The starting design was a 64-residue helical minibinder, modelled against a SLAP domain-containing protein from Ornithinibacillus.

Target sequence: MQRLIYEDAWARTISEKDRIIIENSFKNALPKGNSIEITLVRWDMNYKNELLLIALIHNYTKHDFPFIKRNLQYVHNGRIFAENTFTYPNLVVQARTSMPWTFIFPKGSYKENEEFDNGSIEIVDRA

Starting design: MEEIDENASGKELLDQLQRELAEYPPDVAAPFEYNKVRTREEHEDNDEELREAALRMLEVLREQ

Modelled complex:
Amino acid sequence: MQRLIYEDAWARTISEKDRIIIENSFKNALPKGNSIEITLVRWDMNYKNELLLIALIHNYTKHDFPFIKRNLQYVHNGRIFAENTFTYPNLVVQARTSMPWTFIFPKGSYKENEEFDNGSIEIVDRA
Amino acid sequence: MEEIDENASGKELLDQLQRELAEYPPDVAAPFEYNKVRTREEHEDNDEELREAALRMLEVLREQ
């Protein structure tokens, strides 16, 4: 049975409004397969012009998924608008667990003057 | 480490949080980067709520 679990800092600092948004996203998520899937929840920018993509990481497998050297692309209408390789040692998504997380895309890794709300986030293994 | 002034304004406390976050690796900072932005947006006109949220984030960050 899939579970929604918050990393400790997330659990202790998230607002009630955003908690409701995340819970609704989790409830409405439909697995497409027995894999790792990412549901975009919100996007924002910080003061350093870094793109913040807030997403639910769904681990629909029976194995823990460490977030080490994972290449992510934000794709809209078949085009890549953001791409970065992430290593988050504190982020291990347990088996059968969905977790919210913030992916911080540095300046230069995303196309400026775009809105990041109608596309998809894909984990892309390198060839 | 900068002292936390529990009598500072919410905006001053968020500025302090921003300065402290620069000293942490990305996986530690990531939850706070988003929640800092959201907190400022949600509580812009309510200093009491802004202070409460900022103080909580500073406390949690320092436990990392």

The binder's second helix supplied most of the interface. Its Asp27, Ala30 and Pro31 lay against a largely aromatic patch that included the target's Tyr88, Trp101 and Trp10. Further along, binder Tyr34 nestled among target Trp10, Ile54 and Thr102 and hydrogen-bonded to target Asp18 and Arg42. The third helix rested beside the target's Ala9, Arg12 and Thr13, while the first reached target Tyr47. All structures and binding outcomes described here were computational predictions, and none was measured.

## Design 1: E42A

With E42A, the design came out behind the start in the prediction. Glu42, on the binder's second helix, had hydrogen-bonded to target Ser15 while lying near the negative charge of target Asp18. Alanine kept no stable contact. The acidic side chain was apparently worth more at this polar edge than any relief from repulsion, and the swap was dropped.

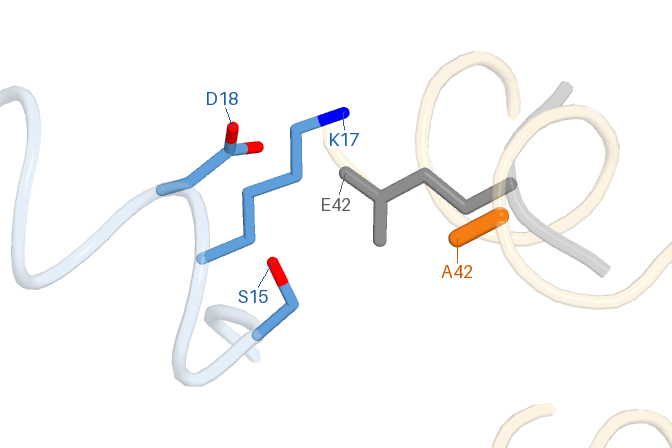
E42A beside target Ser15, Lys17 and Asp18, with the old side chain in gray, the new one in orange and target residues in blue. Dashes in these pictures mark polar contacts in a single prediction; the text counts only contacts that most of the models share.

## Design 2: V60Y

V60Y, in the third helix, was predicted to destabilize the complex. Binder Val60 had fitted against target Ala9, Arg12 and Thr13, whereas tyrosine missed Thr13. Small gains appeared elsewhere, but binder Val37 lost touch with target Asp44. A bulky ring probably suited this helical surface less well than a compact side chain, so valine stayed.

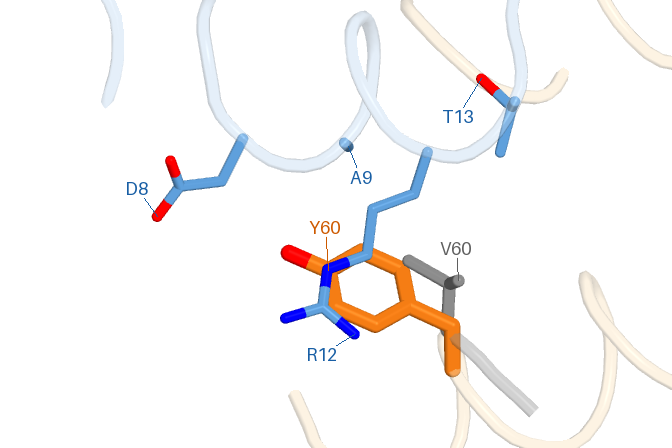
V60Y with target Asp8, Ala9, Arg12 and Thr13.

## Design 3: V37A

The V37A design underperformed the start in silico. From the second helix, binder Val37 had leaned on Asp44 in a target strand, which alanine scarcely reached. Removing valine's methyl groups likely left that surface poorly covered. The start remained the best design so far.

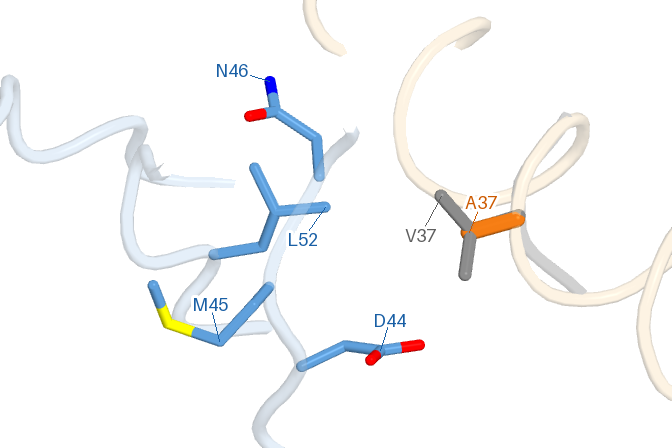
V37A and target Asp44, Met45, Asn46 and Leu52.

## Design 4: E33Q

E33Q made the modelled interaction weaker and was not kept. Like glutamate, glutamine at this second-helix position hydrogen-bonded to target Asn46 and lay against target Ile104. It also removed a close approach of like charges with target Glu50, which would ordinarily seem helpful. The contacts therefore did not explain the loss.

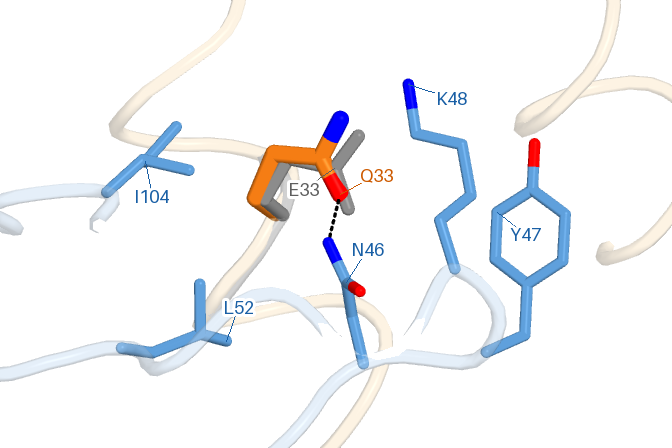
E33Q with target Asn46, Tyr47, Lys48, Leu52 and Ile104.

## Design 5: Q18L

After Q18L, in the first helix, the design was less likely to bind, by the model. Both side chains touched target Tyr47. Further away, binder Tyr34 lost its hydrogen bond to target Arg42 and its contact with target Thr102, although binder Arg56 gained a bond to the target backbone. The cost may have been indirect, through a shift in how the binder sat. Gln18 was retained.

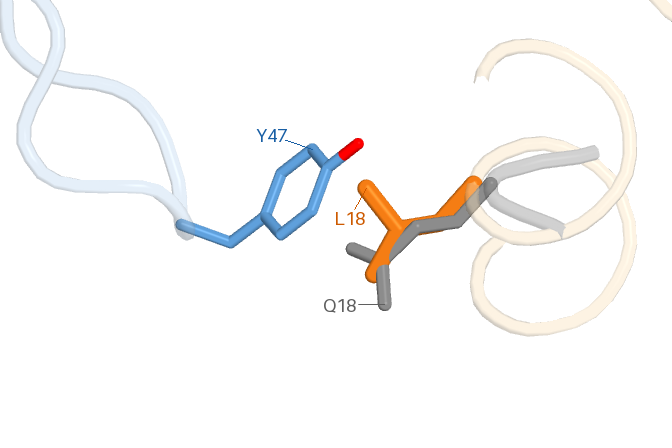
Q18L next to target Tyr47.

## Design 6: P26V

P26V left the prediction essentially unchanged. Binder Pro26, early in the second helix, had only grazed target Tyr88, and valine settled against it more fully. Nonpolar side chains generally suit aromatic rings, but this extra contact brought no evident benefit, and the start was still the best design so far.

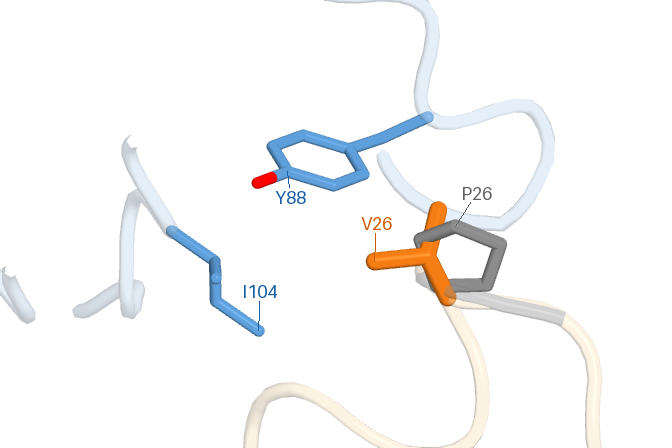
P26V near target Tyr88 and Ile104.

## Design 7: A53R

With A53R, the design came out ahead of the start in the prediction. Ala53, in the binder's third helix, had made no stable contact. Arginine reached across to touch target Ser15 and hydrogen-bond to the backbone of target Thr13. Binder Arg56 also bonded to the backbone of target Arg12, despite their like charges. Arginine's length and hydrogen-bond donors plausibly suited these backbone carbonyls. This became the best design so far.

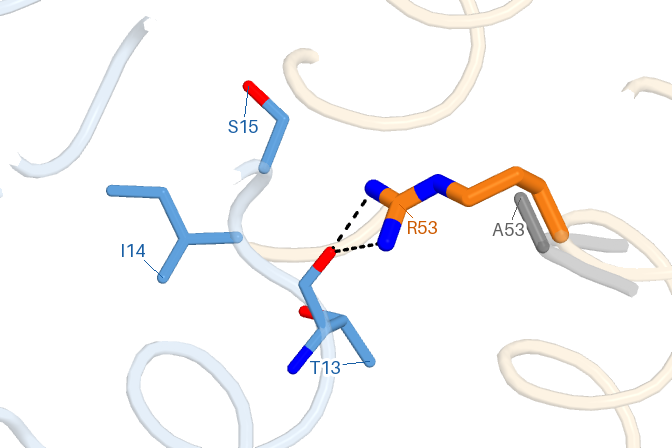
A53R with target Thr13, Ile14 and Ser15.

## Design 8: P31Q

Added to A53R, P31Q was predicted to stabilize the complex further. Binder Pro31 had touched target Ala9, Trp10 and Trp101, and glutamine exchanged the Trp10 contact for one with target Glu7. Along the second helix, binder Ala30, Glu33 and Val37 gained contacts with target Tyr88, Asn46 and Leu52, respectively. Meanwhile, binder Phe32 and Arg53 lost their links to target Thr13.

Proline lacks the backbone NH used in helical hydrogen bonding, so replacing it may have let the helix seat better, though glutamine's longer reach could also have helped. A53R/P31Q became the best design so far.

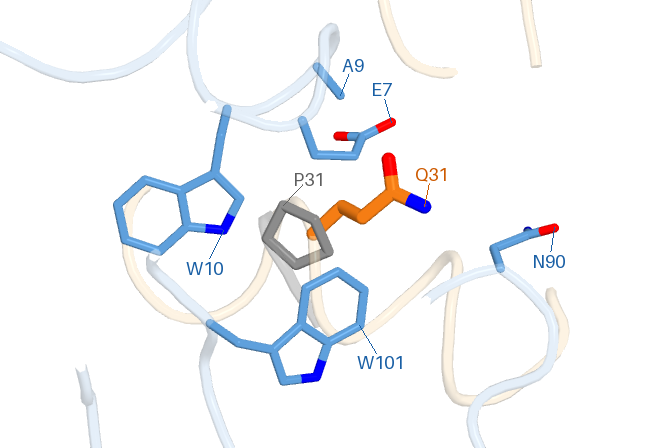
P31Q among target Glu7, Ala9, Trp10, Asn90 and Trp101.

## Design 9: M57I

M57I performed about as well in silico as the best design so far. Either nonpolar side chain on the third helix rested against target Thr13. Binder Arg53 recovered its bond to that residue's backbone, while binder Gln31 slipped away from target Glu7. The site seemed to accept either shape, and the swap was not carried forward.

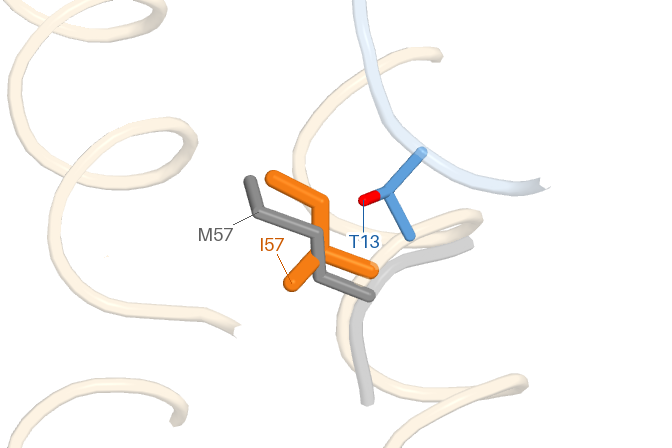
M57I beside target Thr13.

## Design 10: L50M

The modelled interaction was about as strong with L50M as without it. Neither leucine nor methionine at this third-helix position held a contact with the target, which probably explained the indifference. Binder Ala30 lost touch with target Tyr88 at no evident cost. Leucine stayed.

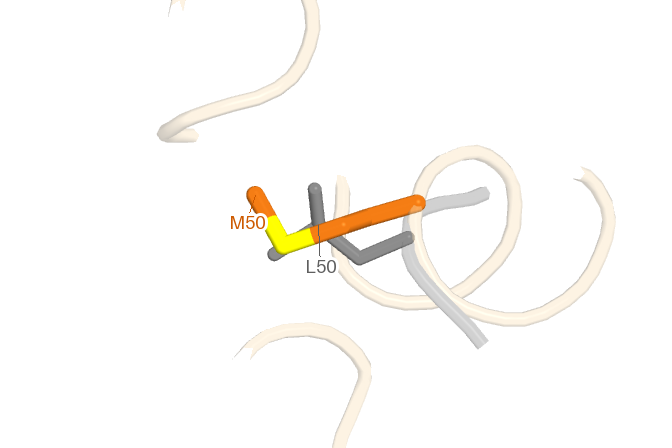
L50M, with no target residue close enough to be drawn.

## Design 11: E42D

E42D came out level with A53R/P31Q in the prediction and was set aside. By this stage binder Glu42 formed a salt bridge with target Lys17, which the shorter aspartate did not maintain. Binder Arg38 switched its salt bridge from target Asp18 to Asp44 and moved away from target Lys17. Unlike alanine, aspartate preserved the negative charge, so charge may have mattered more than a particular contact, though the two swaps were tested in different backgrounds.

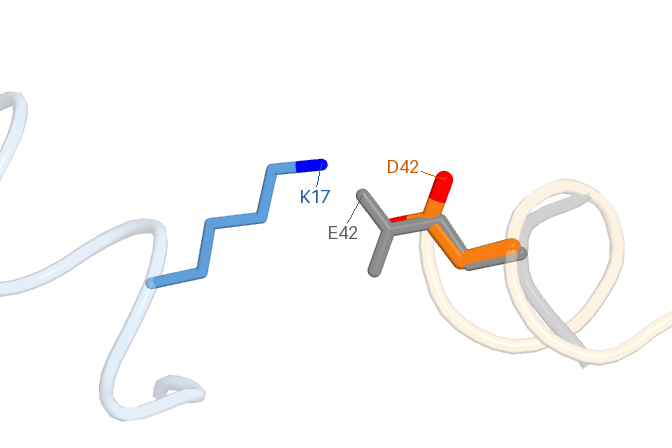
E42D near target Lys17.

## Design 12: K36R

With K36R, the design was about equally likely to bind, by the model. Lysine on the second helix had only brushed target Tyr47, whereas arginine, whose flat end suits aromatic rings, lay against it. Binder Asp27 and Gln31 gained hydrogen bonds to target Asn90, but binder Tyr34, Val37 and Arg38 lost interactions with target Trp10, Asp44 and Asp18, respectively. Gains and losses may have cancelled, and Lys36 remained.

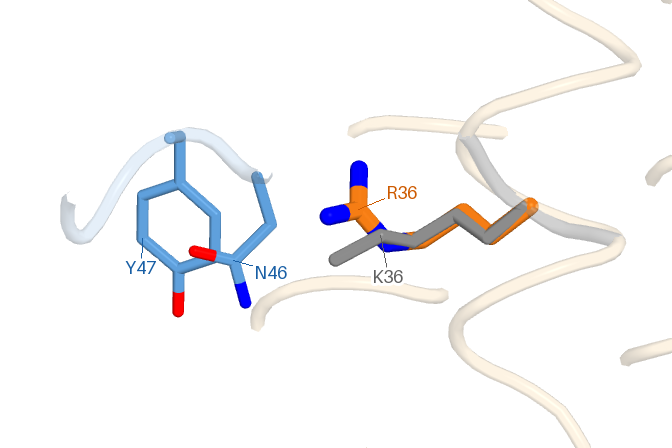
K36R with target Asn46 and Tyr47.

## Design 13: S9T

S9T had no clear effect on the predicted stability of the complex. This binder loop position made no lasting target contact with either small hydroxyl side chain. Elsewhere, target Trp10 traded contact with binder Tyr34 for contact with binder Gln31. The best design so far was unchanged.

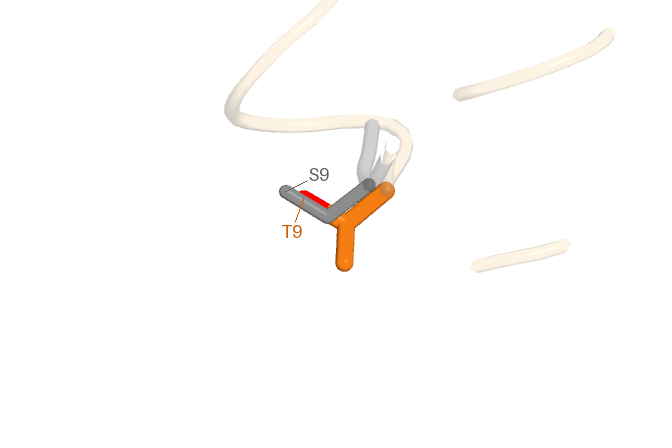
S9T, with no target residue near enough to show.

## Design 14: E63D

The E63D design matched the best design so far in silico, without replacing it. Near the end of the binder's third helix, aspartate kept the salt bridge that glutamate had made with target Arg12. The flexible arginine could presumably meet an acid of either length.

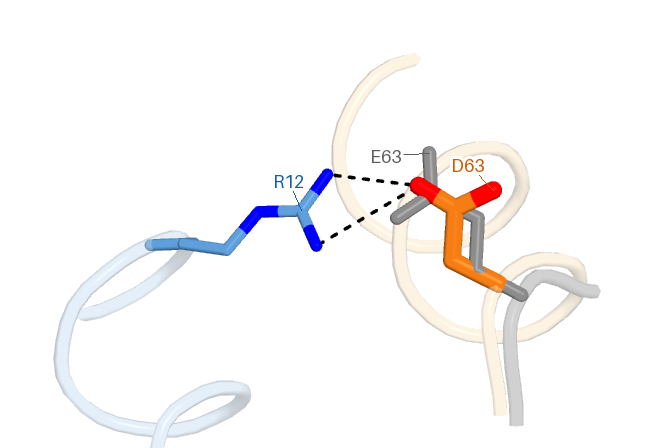
E63D beside target Arg12.

## Design 15: E63L

E63L, too, left the modelled interaction about where it was. Leucine gave up the salt bridge to target Arg12 and made no stable contact in its place, while binder Ala30 and Val37 lost touch with target Tyr88 and Asp44. Together with E63D, this suggested that the bridge contributed little, as is common when water competes for charged groups. Glu63 stayed.

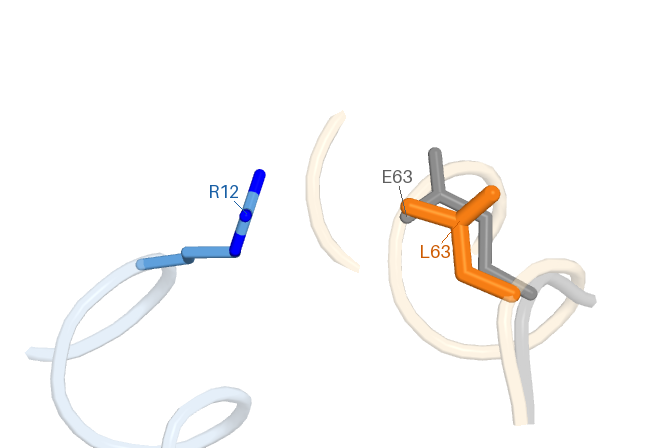
E63L beside target Arg12.

## Design 16: H43Y

H43Y came out neither ahead nor behind in the prediction. In the loop after the binder's second helix, tyrosine had no lasting partner on the target, just as histidine had none. Binder Gln31 picked up target Trp10 and binder Ala30 let go of target Tyr88, apparently minor adjustments. The swap was not kept.

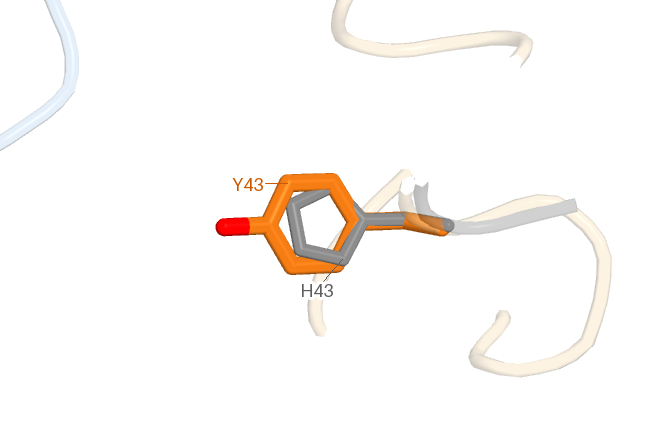
H43Y, with no target residue within drawing range.

## Design 17: N35D

N35D was predicted to leave the complex about as stable as before. Asn35, on the binder's second helix, had hydrogen-bonded to target Thr13. Aspartate kept that bond and added others to target Trp10 and the backbone of target Ile14, but placed a negative charge near target Asp18. Binder Arg38 and Arg53 gained polar contacts, while binder Tyr34 lost its hold on target Trp10 and Asp18. These losses and the repulsion may have offset the new bonds, and the swap was not adopted.

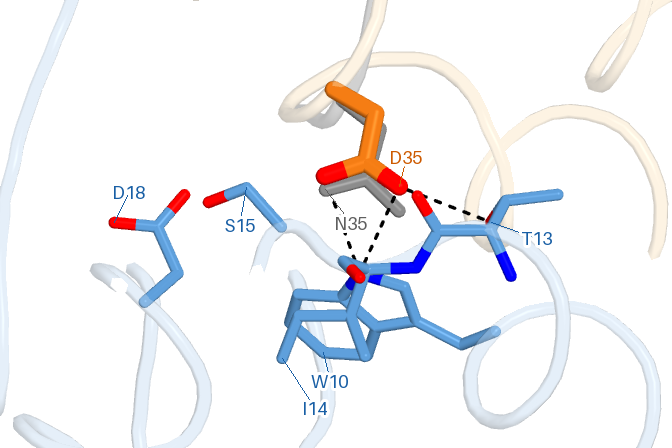
N35D among target Trp10, Thr13, Ile14, Ser15 and Asp18.

## The final design

The best design overall was A53R/P31Q. It came out far ahead of the start in the prediction, and its interface was modelled with confidence.

Final design: MEEIDENASGKELLDQLQRELAEYPPDVAAQFEYNKVRTREEHEDNDEELRERALRMLEVLREQ

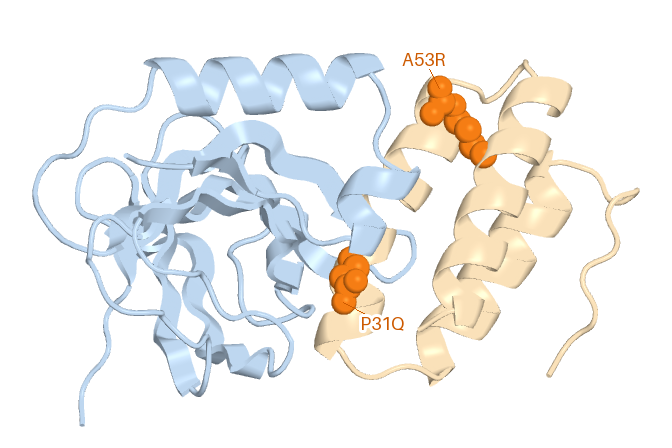
The whole final complex, with the target in pale blue, the binder in pale orange and the side chains that differ from the start as orange spheres.

## What this target wants from a binder

The predictions favored a helix seated closely across the target's aromatic patch and neighboring strands. On the binder, Asp27 and Ala30 met the region around target Tyr88, and Tyr34 combined contact with target Trp10 and Ile54 with a hydrogen bond to target Asp18. Arg38 paired with the same aspartate. These positions were never swapped, so their importance was inferred from contacts alone.

The direct comparisons favored glutamine over proline at binder position 31, enough nonpolar bulk at 37 to cover the target strands, glutamate at 33, an acid at 42 and glutamine at 18. On the third helix, they favored compact valine at 60 and accepted either methionine or isoleucine at 57. Arginine was preferred to alanine at 53, although its contacts did not persist in the final design, leaving the reason uncertain.

By the model, the changes to avoid were shrinking binder position 37, putting a large ring at 60, making 18 hydrophobic, and removing the charge at 33 or 42, even with a like charge nearby. Added contacts at 26, 35 and 36 brought no predicted gain, and the swaps at 9, 43, 50 and 63 made little difference. The predictions seemed to favor a good fit along the whole interface more than any single extra bond.